Designing an antibody Fv against a bacterial bAvd-like protein

The target is a bacterial protein containing a bAvd-like domain. Its binding site combines helices and loops, placing several basic side chains beside hydrophobic ones.

Target sequence: MSELPIIQRTHDLIKWYVPILNKLPRDHKFMLGDRIVSALYDLLEGLVRARYSRDKLDLLQSLNAQLSVLRHQTRLLLDFELISSKRFQFANQHLDAIGSELGGWIKRQQTFRPVEAA

Starting Fv: VH: EVQLVESGGGLVQPGGSLRLSCAASGFTFDDYDMNWVRQAPGKGLEWVGQIDTKSDSYTTHYAESVKGRFTISRDDSKNSLYLQMNSLKTEDTAVYYCARANFFASYSFDYWGQGTTVTVSS VL: DIVMTQTPLSLSVTPGQPASISCKSSQSLLNGEGIDYLNWVLQKPGQSPQRLIYEADIRSSGVPDRFSGSGSGTDFTLKISRVEAEDVGVYYCMQNRDLYTFGQGTKLEIK

Backbone model:
């Protein structure tokens, strides 16, 4: 079974981000750093589960919220002067690419499934 | 507030040995890669070597001009960086600076000490 | 080894006028993140070196905005839009793509 582009993009983001987070000063590594690492792995795991889920819309929408959390956490790294503005832009480009793919996936699920009464 | 203070410089004959120290304060020393940079009289800056943090197993890196003769070490409990210089040559005459590498600014040197002078002459 | 070549090696400028220093590397300093591993360092007379610019164009904290870095790959430029008396000293470019290598330095003087 071939990898979905969104899963590959998330894998690539983890490969880039985790070594940077492992080099954070202790004041931040075991607090903000650990939270970002956990969020990255949770994102990857959730996307894999969504691929094999029959009823995945709620899961995909929760993953979109997780992306928003990652964007805020990434901004905190910049605000605390823990990454440069160029690394911040690189991280955001990855997150935006994942978000675009996720948004498309959510839209396809809404199109092929009846809208539930809220 | 961040301070780096080198010491241990002096006059030494060719073939001799000398140990430099760099005392750090005002930051969590353990978290930063540390470097030695030298400047011969009337000349430019030359990188000497780096020692990584504990999380990178204290790996050391050296310029070719000093490899095999110089040894960098650190003692995190004393907030101190060291440079052991053996088999000294007249071309090792320089002011020696310690410098802190900032990983988050792509390992640029954001703080430098005031330097200690080493003179190798007969 | 990556060789860094600065031009000019000496520069004499009237206060208030611009100054420009070129730095060329023997190999590209640009990595896959789009980051150039090029730094500018100033050593004022009788002082220790201090970081001015990192990643080719990012000013260090406290560095006035009259200093700007530009360039990518192998060709880099430091510009001072209006030279002031406090800007005298020796300016070095330094690559940190592969270990560390400094250029020869450019001495800036006031006419």
């Amino acid at each position: 079974m071939s990898e979905l582009p969104i899963i590959q993009r998330t894998h690539d983001l983890i490969k880039w981000y985790v070594p940077i987070l492992n080099k954070l000063p202790r004041d931040h590594k075991f607090m903000l750093g650990d939270r970002i690492v956990s969020a990255l792995y949770d994102l990857l795991e959730g996307l894999v589960r969504a691929r094999y889920s029959r009823d995945k819309l709620d899961l995909l929408q929760s993953l979109n919220a997780q992306l928003s959390v990652l964007r805020h956490q990434t901004r905190l790294l910049l605000d605390f002067e823990l990454i440069s503005s160029k690394r911040f832009q690189f991280a955001n480009q990855h997150l935006d690419a994942i978000g675009s793919e996720l948004g498309g996936w959510i839209k396809r699920q809404q199109t092929f499934r009846p809208v539930e009464a809220a | 507030e961040v301070q780096l203070v080198e010491s241990g410089g002096g006059l030494v004959q060719p073939g001799g040995s000398l140990r430099l120290s760099c005392a750090a304060s005002g930051f969590t020393f353990d978290d930063y890669d540390m470097n030695w940079v030298r400047q011969a009289p009337g000349k430019g800056l030359e990188w000497v070597g780096q020692i990584d943090t504990k999380s990178d197993s204290y790996t050391t890196h050296y310029a070719e001009s000093v490899k095999g003769r110089f040894t960098i070490s650190r003692d995190d409990s004393k907030n101190s960086l060291y440079l052991q210089m053996n088999s000294l040559k007249t071309e090792d005459t320089a002011v020696y600076y310690c410098a802190r590498a900032n990983f988050f600014a792509s390992y640029s040197f954001d703080y430098w000490g005031q330097g200690t002078t080493v003179t190798v002459s007969s | 080894d990556i060789v860094m070549t600065q031009t000019p090696l000496s520069l004499s400028v009237t206060p208030g006028q611009p100054a420009s220093i070129s730095c060329k590397s023997s190999q590209s300093l640009l990595n896959g993140e789009g980051i150039d591993y090029l730094n500018w360092v100033l050593q004022k007379p009788g002082q220790s070196p201090q970081r001015l610019i990192y990643e080719a164009d990012i000013r260090s904290s406290g560095v006035p905005d009259r200093f700007s870095g530009s360039g990518s790959g192998t060709d880099f430029t430091l510009k001072i839009s209006r030279v002031e008396a406090e800007d005298v000293g020796v300016y070095y470019c330094m690559q940190n793509r592969d270990l560390y290598t400094f250029g020869q330095g450019t001495k800036l003087e006031i006419k």

All structures and outcomes described here are computed predictions, not laboratory measurements. Numbering runs sequentially along each chain rather than following an antibody scheme. Each round makes replacements in the best design so far, called the reference, and is judged against it.

1. Heavy-chain Phe103Pro/Tyr107Gly removes two aromatic rings from CDR-H3: the first lies against target Ile20 and Lys23, and the second only grazes Lys23. The pair is predicted to be neutral, so the starting design remains the reference. Pro103 makes a backbone hydrogen bond with target Arg87, which may offset the lost packing, while Gly107 has no lasting contact.

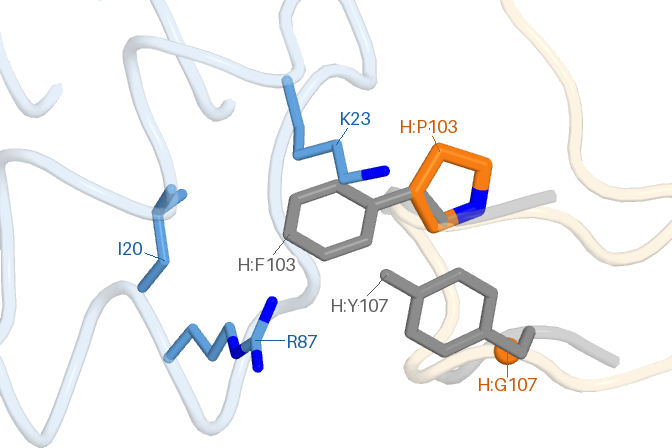
Heavy-chain Phe103Pro/Tyr107Gly near target Ile20, Lys23 and Arg87, with old side chains gray, new ones orange and target residues blue. Dashes in these pictures mark polar contacts in a single prediction; the text goes by what most predictions agree on, which may be fewer bonds.

2. Heavy-chain Asp33Tyr comes with light-chain Glu33Tyr. The aspartate forms a salt bridge with target Lys23; the glutamate pairs with target Arg87, hydrogen-bonds to Trp16 and rests against Trp16 and Phe90. The calculation strongly disfavors this variant. It cannot be placed reliably on the target, plausibly because two charge pairs give way to bulky neutral rings.

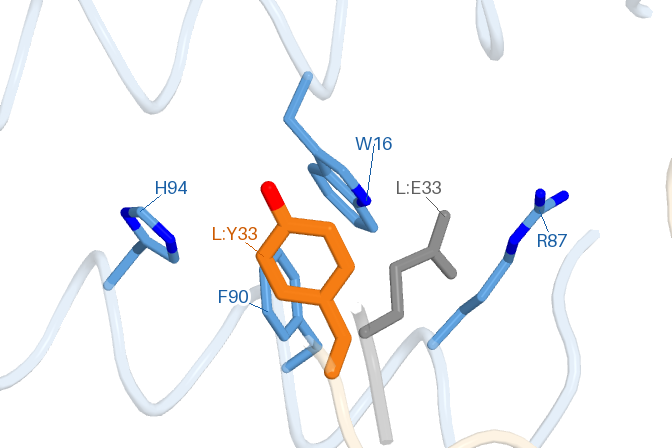
Light-chain Glu33Tyr, laid onto the reference pose, with target Trp16, Arg87 and Phe90.

3. Heavy-chain Asp56Asn alters a salt-bridge partner of target Lys23, and light-chain Ile35Met alters a residue lying against target Lys86 and Arg87. The result is a poorer predicted binder. Its pose is uncertain, and the cause could be the lost charge, the exchange of a branched side chain for a flexible one, or both.

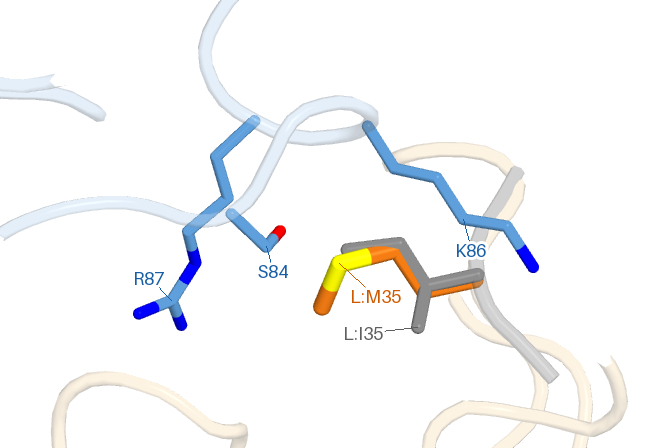
Light-chain Ile35Met beside target Ser84, Lys86 and Arg87.

4. Heavy-chain Phe104Met changes a CDR-H3 residue that contacts target Leu24, Pro25 and Leu82 and shares a backbone hydrogen bond with Ser84. The replacement is predicted to be beneficial and enters the reference. Of those contacts, Met104 keeps only the packing against Leu82. A flexible side chain may fit this hydrophobic patch with less strain, but the contacts alone do not explain the gain.

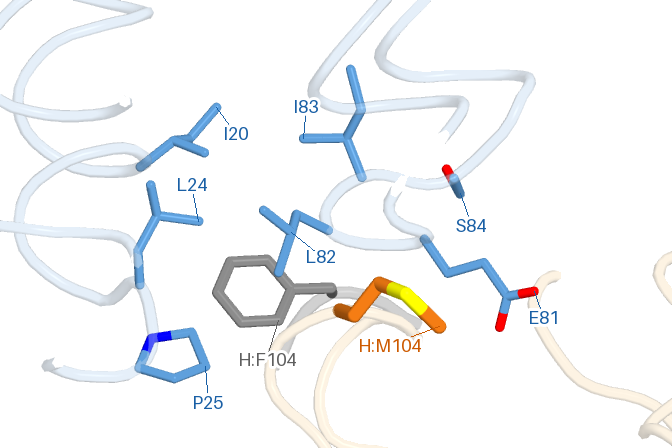
Heavy-chain Phe104Met among target Leu24, Pro25, Leu82 and Ser84.

5. Heavy-chain Asp33Glu is paired with light-chain Glu33Leu. In the new reference, the aspartate only brushes target Lys23, while the glutamate still engages target Trp16, Phe90 and Arg87. This combination is computed to be highly unfavorable, and no dependable pose emerges. Leucine could suit the aromatic rings but cannot pair with arginine, a likely cost, although the longer heavy-chain acid may also contribute.

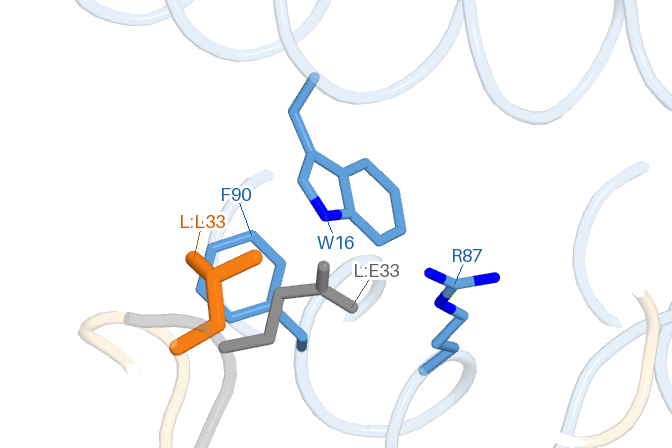
Light-chain Glu33Leu, laid onto the reference pose, with target Trp16, Arg87 and Phe90.

6. Heavy-chain Asp56Glu lengthens an acid paired with target Lys23, and light-chain Gly32Ala adds a methyl group at the edge of target Phe90. Together they are predicted to be deleterious. Glu56 loses the salt bridge and Ala32 gains no real packing, suggesting that the acid's reach matters as well as its charge.

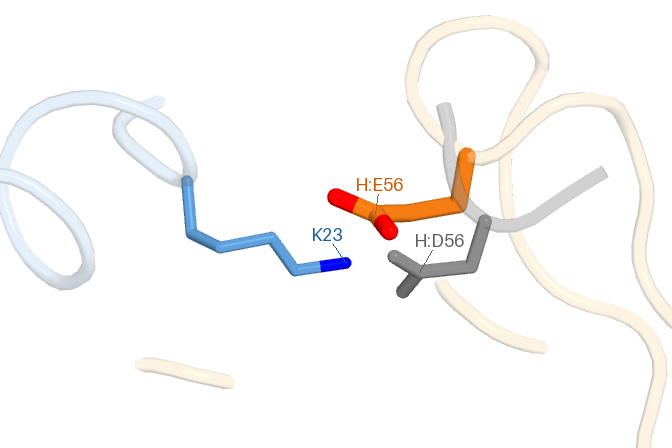
Heavy-chain Asp56Glu beside target Lys23.

7. Light-chain Glu55Asp shortens a CDR-L2 residue that hydrogen-bonds to target Ser84 and makes a backbone hydrogen bond with Lys86. This single replacement gives a far poorer predicted binder, with no trustworthy pose. Since the charge is unchanged, aspartate is probably too short to maintain those bonds.

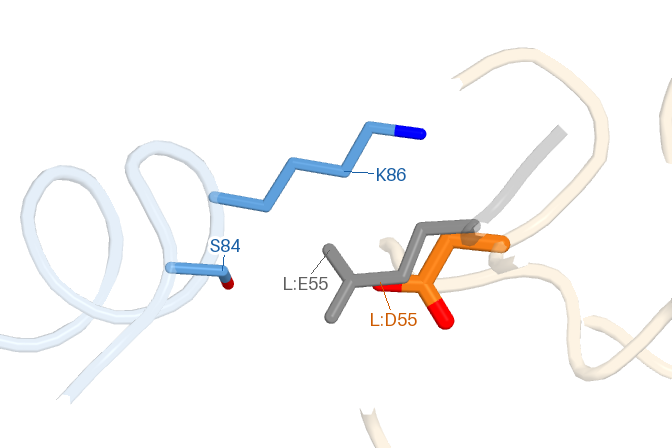
Light-chain Glu55Asp near target Ser84 and Lys86.

8. Light-chain Asp57Met replaces the CDR-L2 acid that pairs with target Lys86. It is predicted to be severely damaging. The Fv no longer has a well-defined placement, which suggests that this salt bridge is an anchor for which a hydrophobic side chain cannot substitute.

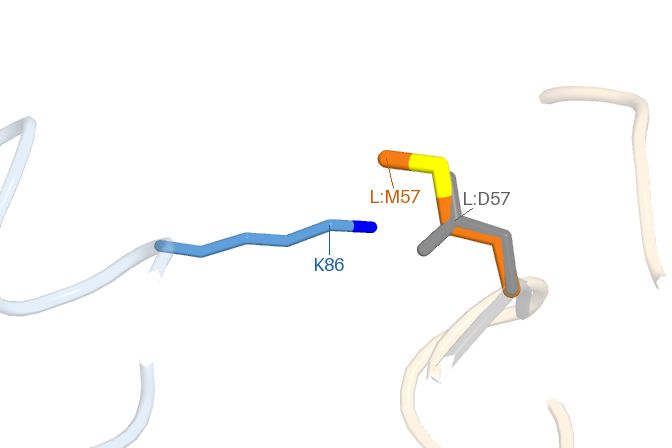
Light-chain Asp57Met, laid onto the reference pose, with target Lys86.

9. Heavy-chain Thr28Arg and light-chain Gly32Tyr enlarge residues that merely skim target Arg26 and Phe90, respectively. The calculation favors the pair, and both are carried forward. Arg28 forms a salt bridge with target Asp27 despite lying near the like charge of Arg26, and Tyr32 settles against target Trp16 and Phe90. Heavy-chain Asp33 also regains its bridge to target Lys23, and light-chain Glu33 adds packing against target Arg87. Either replacement, or both, could account for the gain.

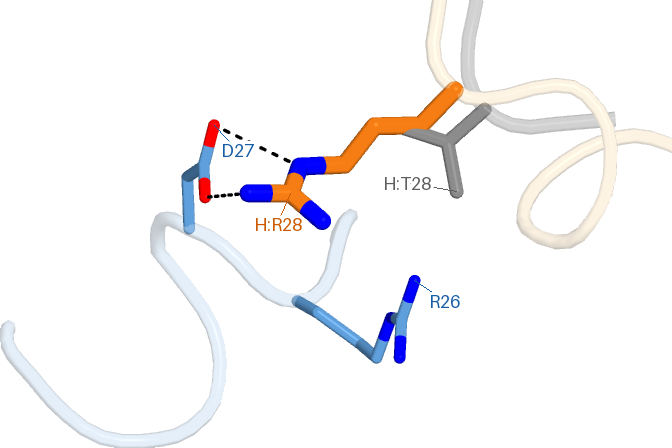
Heavy-chain Thr28Arg beside target Arg26 and Asp27.

10. Heavy-chain Thr53Arg changes a marginal neighbor of target Lys23, while light-chain Ile58Glu changes a residue resting on target Lys86. The variant is strongly disfavored by the calculation. Without a reliable pose the cause is unclear: arginine might repel Lys23, or glutamate might sacrifice packing and crowd an already acidic CDR-L2.

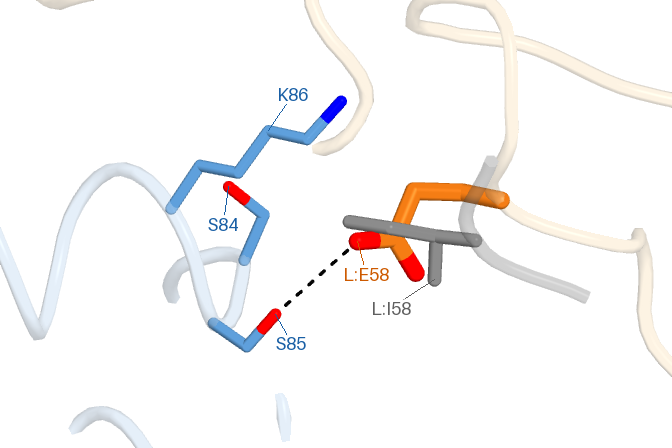
Light-chain Ile58Glu near target Ser84, Ser85 and Lys86.

11. Heavy-chain Asp30Trp accompanies light-chain Ile58Ser. The aspartate pairs with target Arg26, and the isoleucine lies against target Lys86. These replacements are computed to be unfavorable. Trp30 leans on Arg26 without a salt bridge, and Ser58 has no persistent contact, so the new packing apparently fails to repay what is lost.

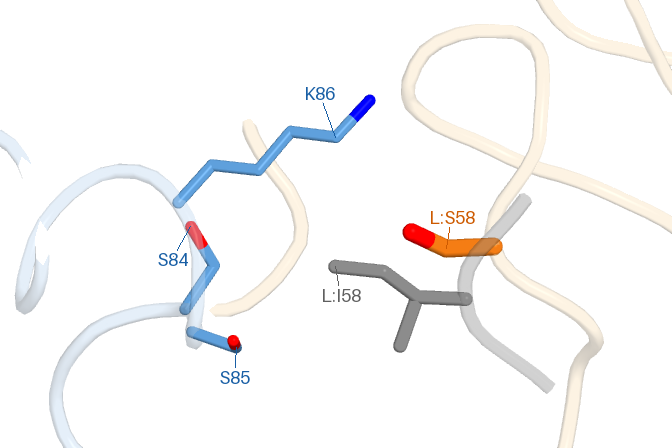
Light-chain Ile58Ser near target Ser84, Ser85 and Lys86.

12. Heavy-chain Thr53Gln/Phe103Asp changes two neighbors of target Lys23: the threonine hardly reaches it, while the phenylalanine covers both it and Ile20. The outcome is a poorer predicted binder. Gln53 now lies against Lys23 and Asp103 forms a salt bridge with it, but the Ile20 contact disappears. An exposed charge pair may be a poor trade for hydrophobic burial here.

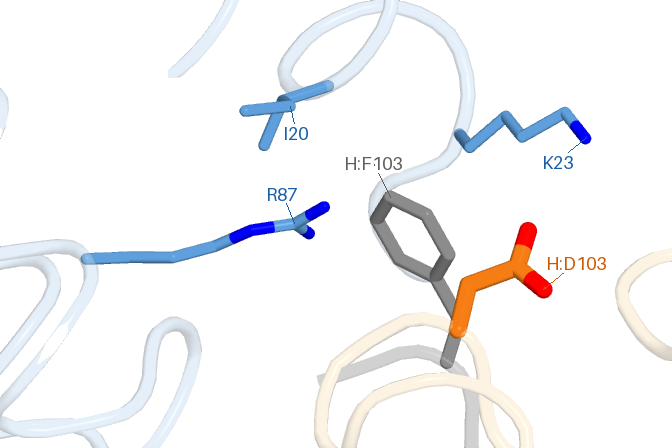
Heavy-chain Phe103Asp with target Ile20, Lys23 and Arg87.

13. Light-chain Tyr32Arg replaces the ring that sits against target Trp16 and Phe90. The change is predicted to be deleterious. Arg32 only brushes Phe90, and heavy-chain Asp33 loses its bridge to target Lys23. This single replacement supports the idea that the aromatic patch prefers an aromatic partner.

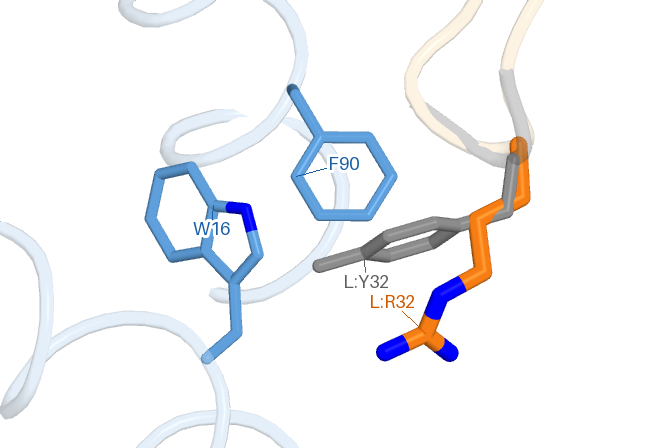
Light-chain Tyr32Arg beside target Trp16 and Phe90.

14. Heavy-chain Thr53Arg is now made alone, where threonine scarcely meets target Lys23. It is predicted to be tolerated, without a clear gain, and is not kept. Arg53 lies along Lys23 and hydrogen-bonds to its backbone, and heavy-chain Tyr107 also bonds to that lysine. Losing the heavy-chain Asp33 salt bridge and some packing elsewhere may cancel these additions. The result points to light-chain Ile58Glu as the likely liability in round 10.

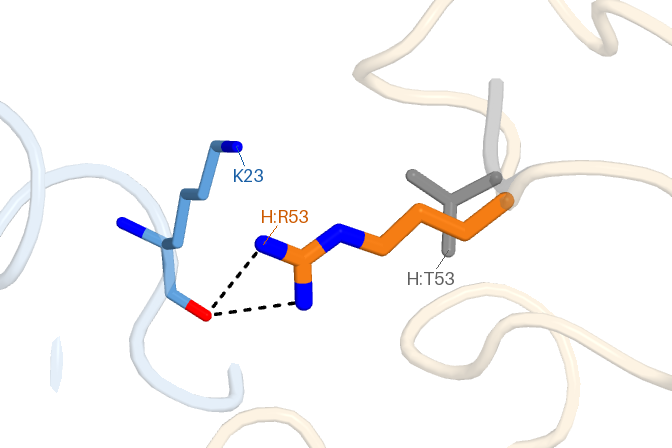
Heavy-chain Thr53Arg beside target Lys23.

15. Light-chain Glu33Ile/Gly34Glu moves an acid one step along CDR-L1. The original glutamate engages target Trp16, Arg87 and Phe90, whereas the glycine just reaches Lys86. The shift is computed to be very unfavorable and leaves the pose unresolved. A neighboring acid apparently cannot stand in for Glu33, though losing glycine's backbone freedom could also matter.

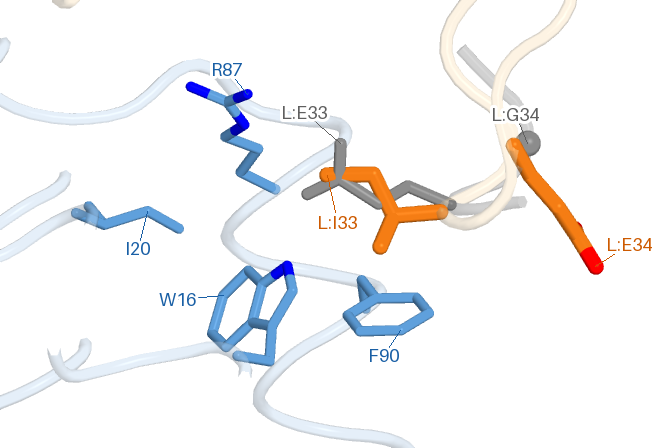
Light-chain Glu33Ile/Gly34Glu, laid onto the reference pose, with target Trp16, Arg87 and Phe90.

16. Light-chain Asp57Gln puts a neutral amide in place of the acid paired with target Lys86. The calculation heavily disfavors it and finds no convincing pose. Polar glutamine thus fares like the methionine of round 8, suggesting that this position needs its negative charge, and perhaps its short length too.

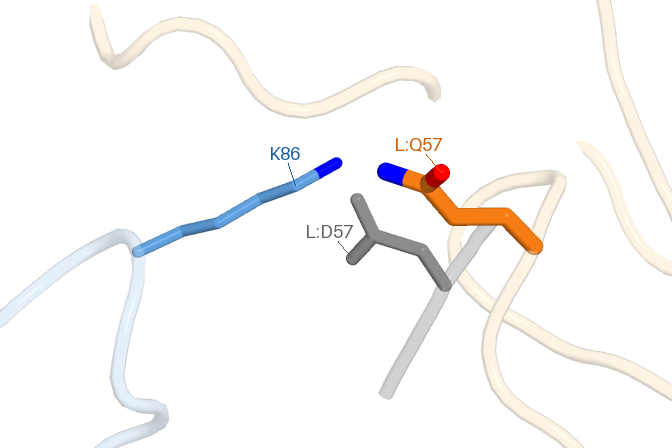
Light-chain Asp57Gln beside target Lys86.

17. Heavy-chain Thr53Arg/Tyr107Asp replaces two residues in glancing contact with target Lys23. The pair is predicted to be advantageous and becomes the reference. Arg53 again lies along Lys23 and bonds to its backbone, despite their like charges, while Asp107 makes no stable target contact. Heavy-chain Asp31 loses its packing against target Pro25, and heavy-chain Asp33 its salt bridge. Because Thr53Arg alone is neutral, Tyr107Asp makes the difference in this background. The contacts do not show why, though longer-range attraction to the basic site is possible.

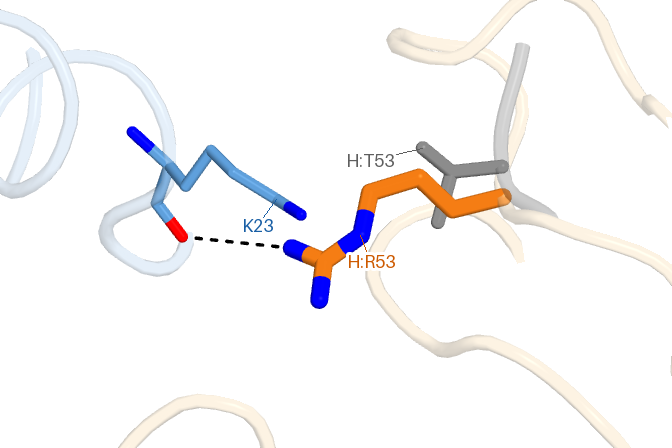
Heavy-chain Thr53Arg with target Lys23.

The design from round 17 is the best overall and a far better predicted binder than the starting Fv. It carries heavy-chain Thr28Arg/Thr53Arg/Phe104Met/Tyr107Asp and light-chain Gly32Tyr.

Final Fv: VH: EVQLVESGGGLVQPGGSLRLSCAASGFRFDDYDMNWVRQAPGKGLEWVGQIDRKSDSYTTHYAESVKGRFTISRDDSKNSLYLQMNSLKTEDTAVYYCARANFMASDSFDYWGQGTTVTVSS VL: DIVMTQTPLSLSVTPGQPASISCKSSQSLLNYEGIDYLNWVLQKPGQSPQRLIYEADIRSSGVPDRFSGSGSGTDFTLKISRVEAEDVGVYYCMQNRDLYTFGQGTKLEIK

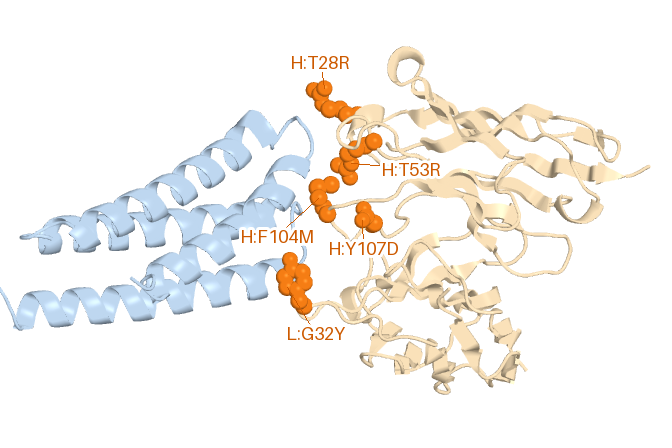
The whole final complex, with the target pale blue, the binder pale orange and side chains that differ from the start as orange spheres.

The predictions favor a binder that meets this basic site with precisely placed acids. The clearest cases are light-chain Glu55, reaching target Ser84 and Lys86, and light-chain Asp57, pairing with Lys86. Evidence from combined replacements also supports keeping light-chain Glu33 against target Arg87 and Trp16, heavy-chain Asp56 against target Lys23, and heavy-chain Asp30 against target Arg26.

Around these acids, the calculation favors nonpolar packing: tyrosine at light-chain 32 for target Trp16 and Phe90, isoleucine at light-chain 58 for target Lys86, and methionine at heavy-chain 104 for target Pro25 and Leu82. Arginine fits at heavy-chain 28 and 53, where it finds an acid or a backbone partner on the target, although its predicted gains come only alongside other replacements. The changes to avoid are neutralizing the anchoring acids, altering their length, and trading packing residues for charged ones, even where the new charge complements the target.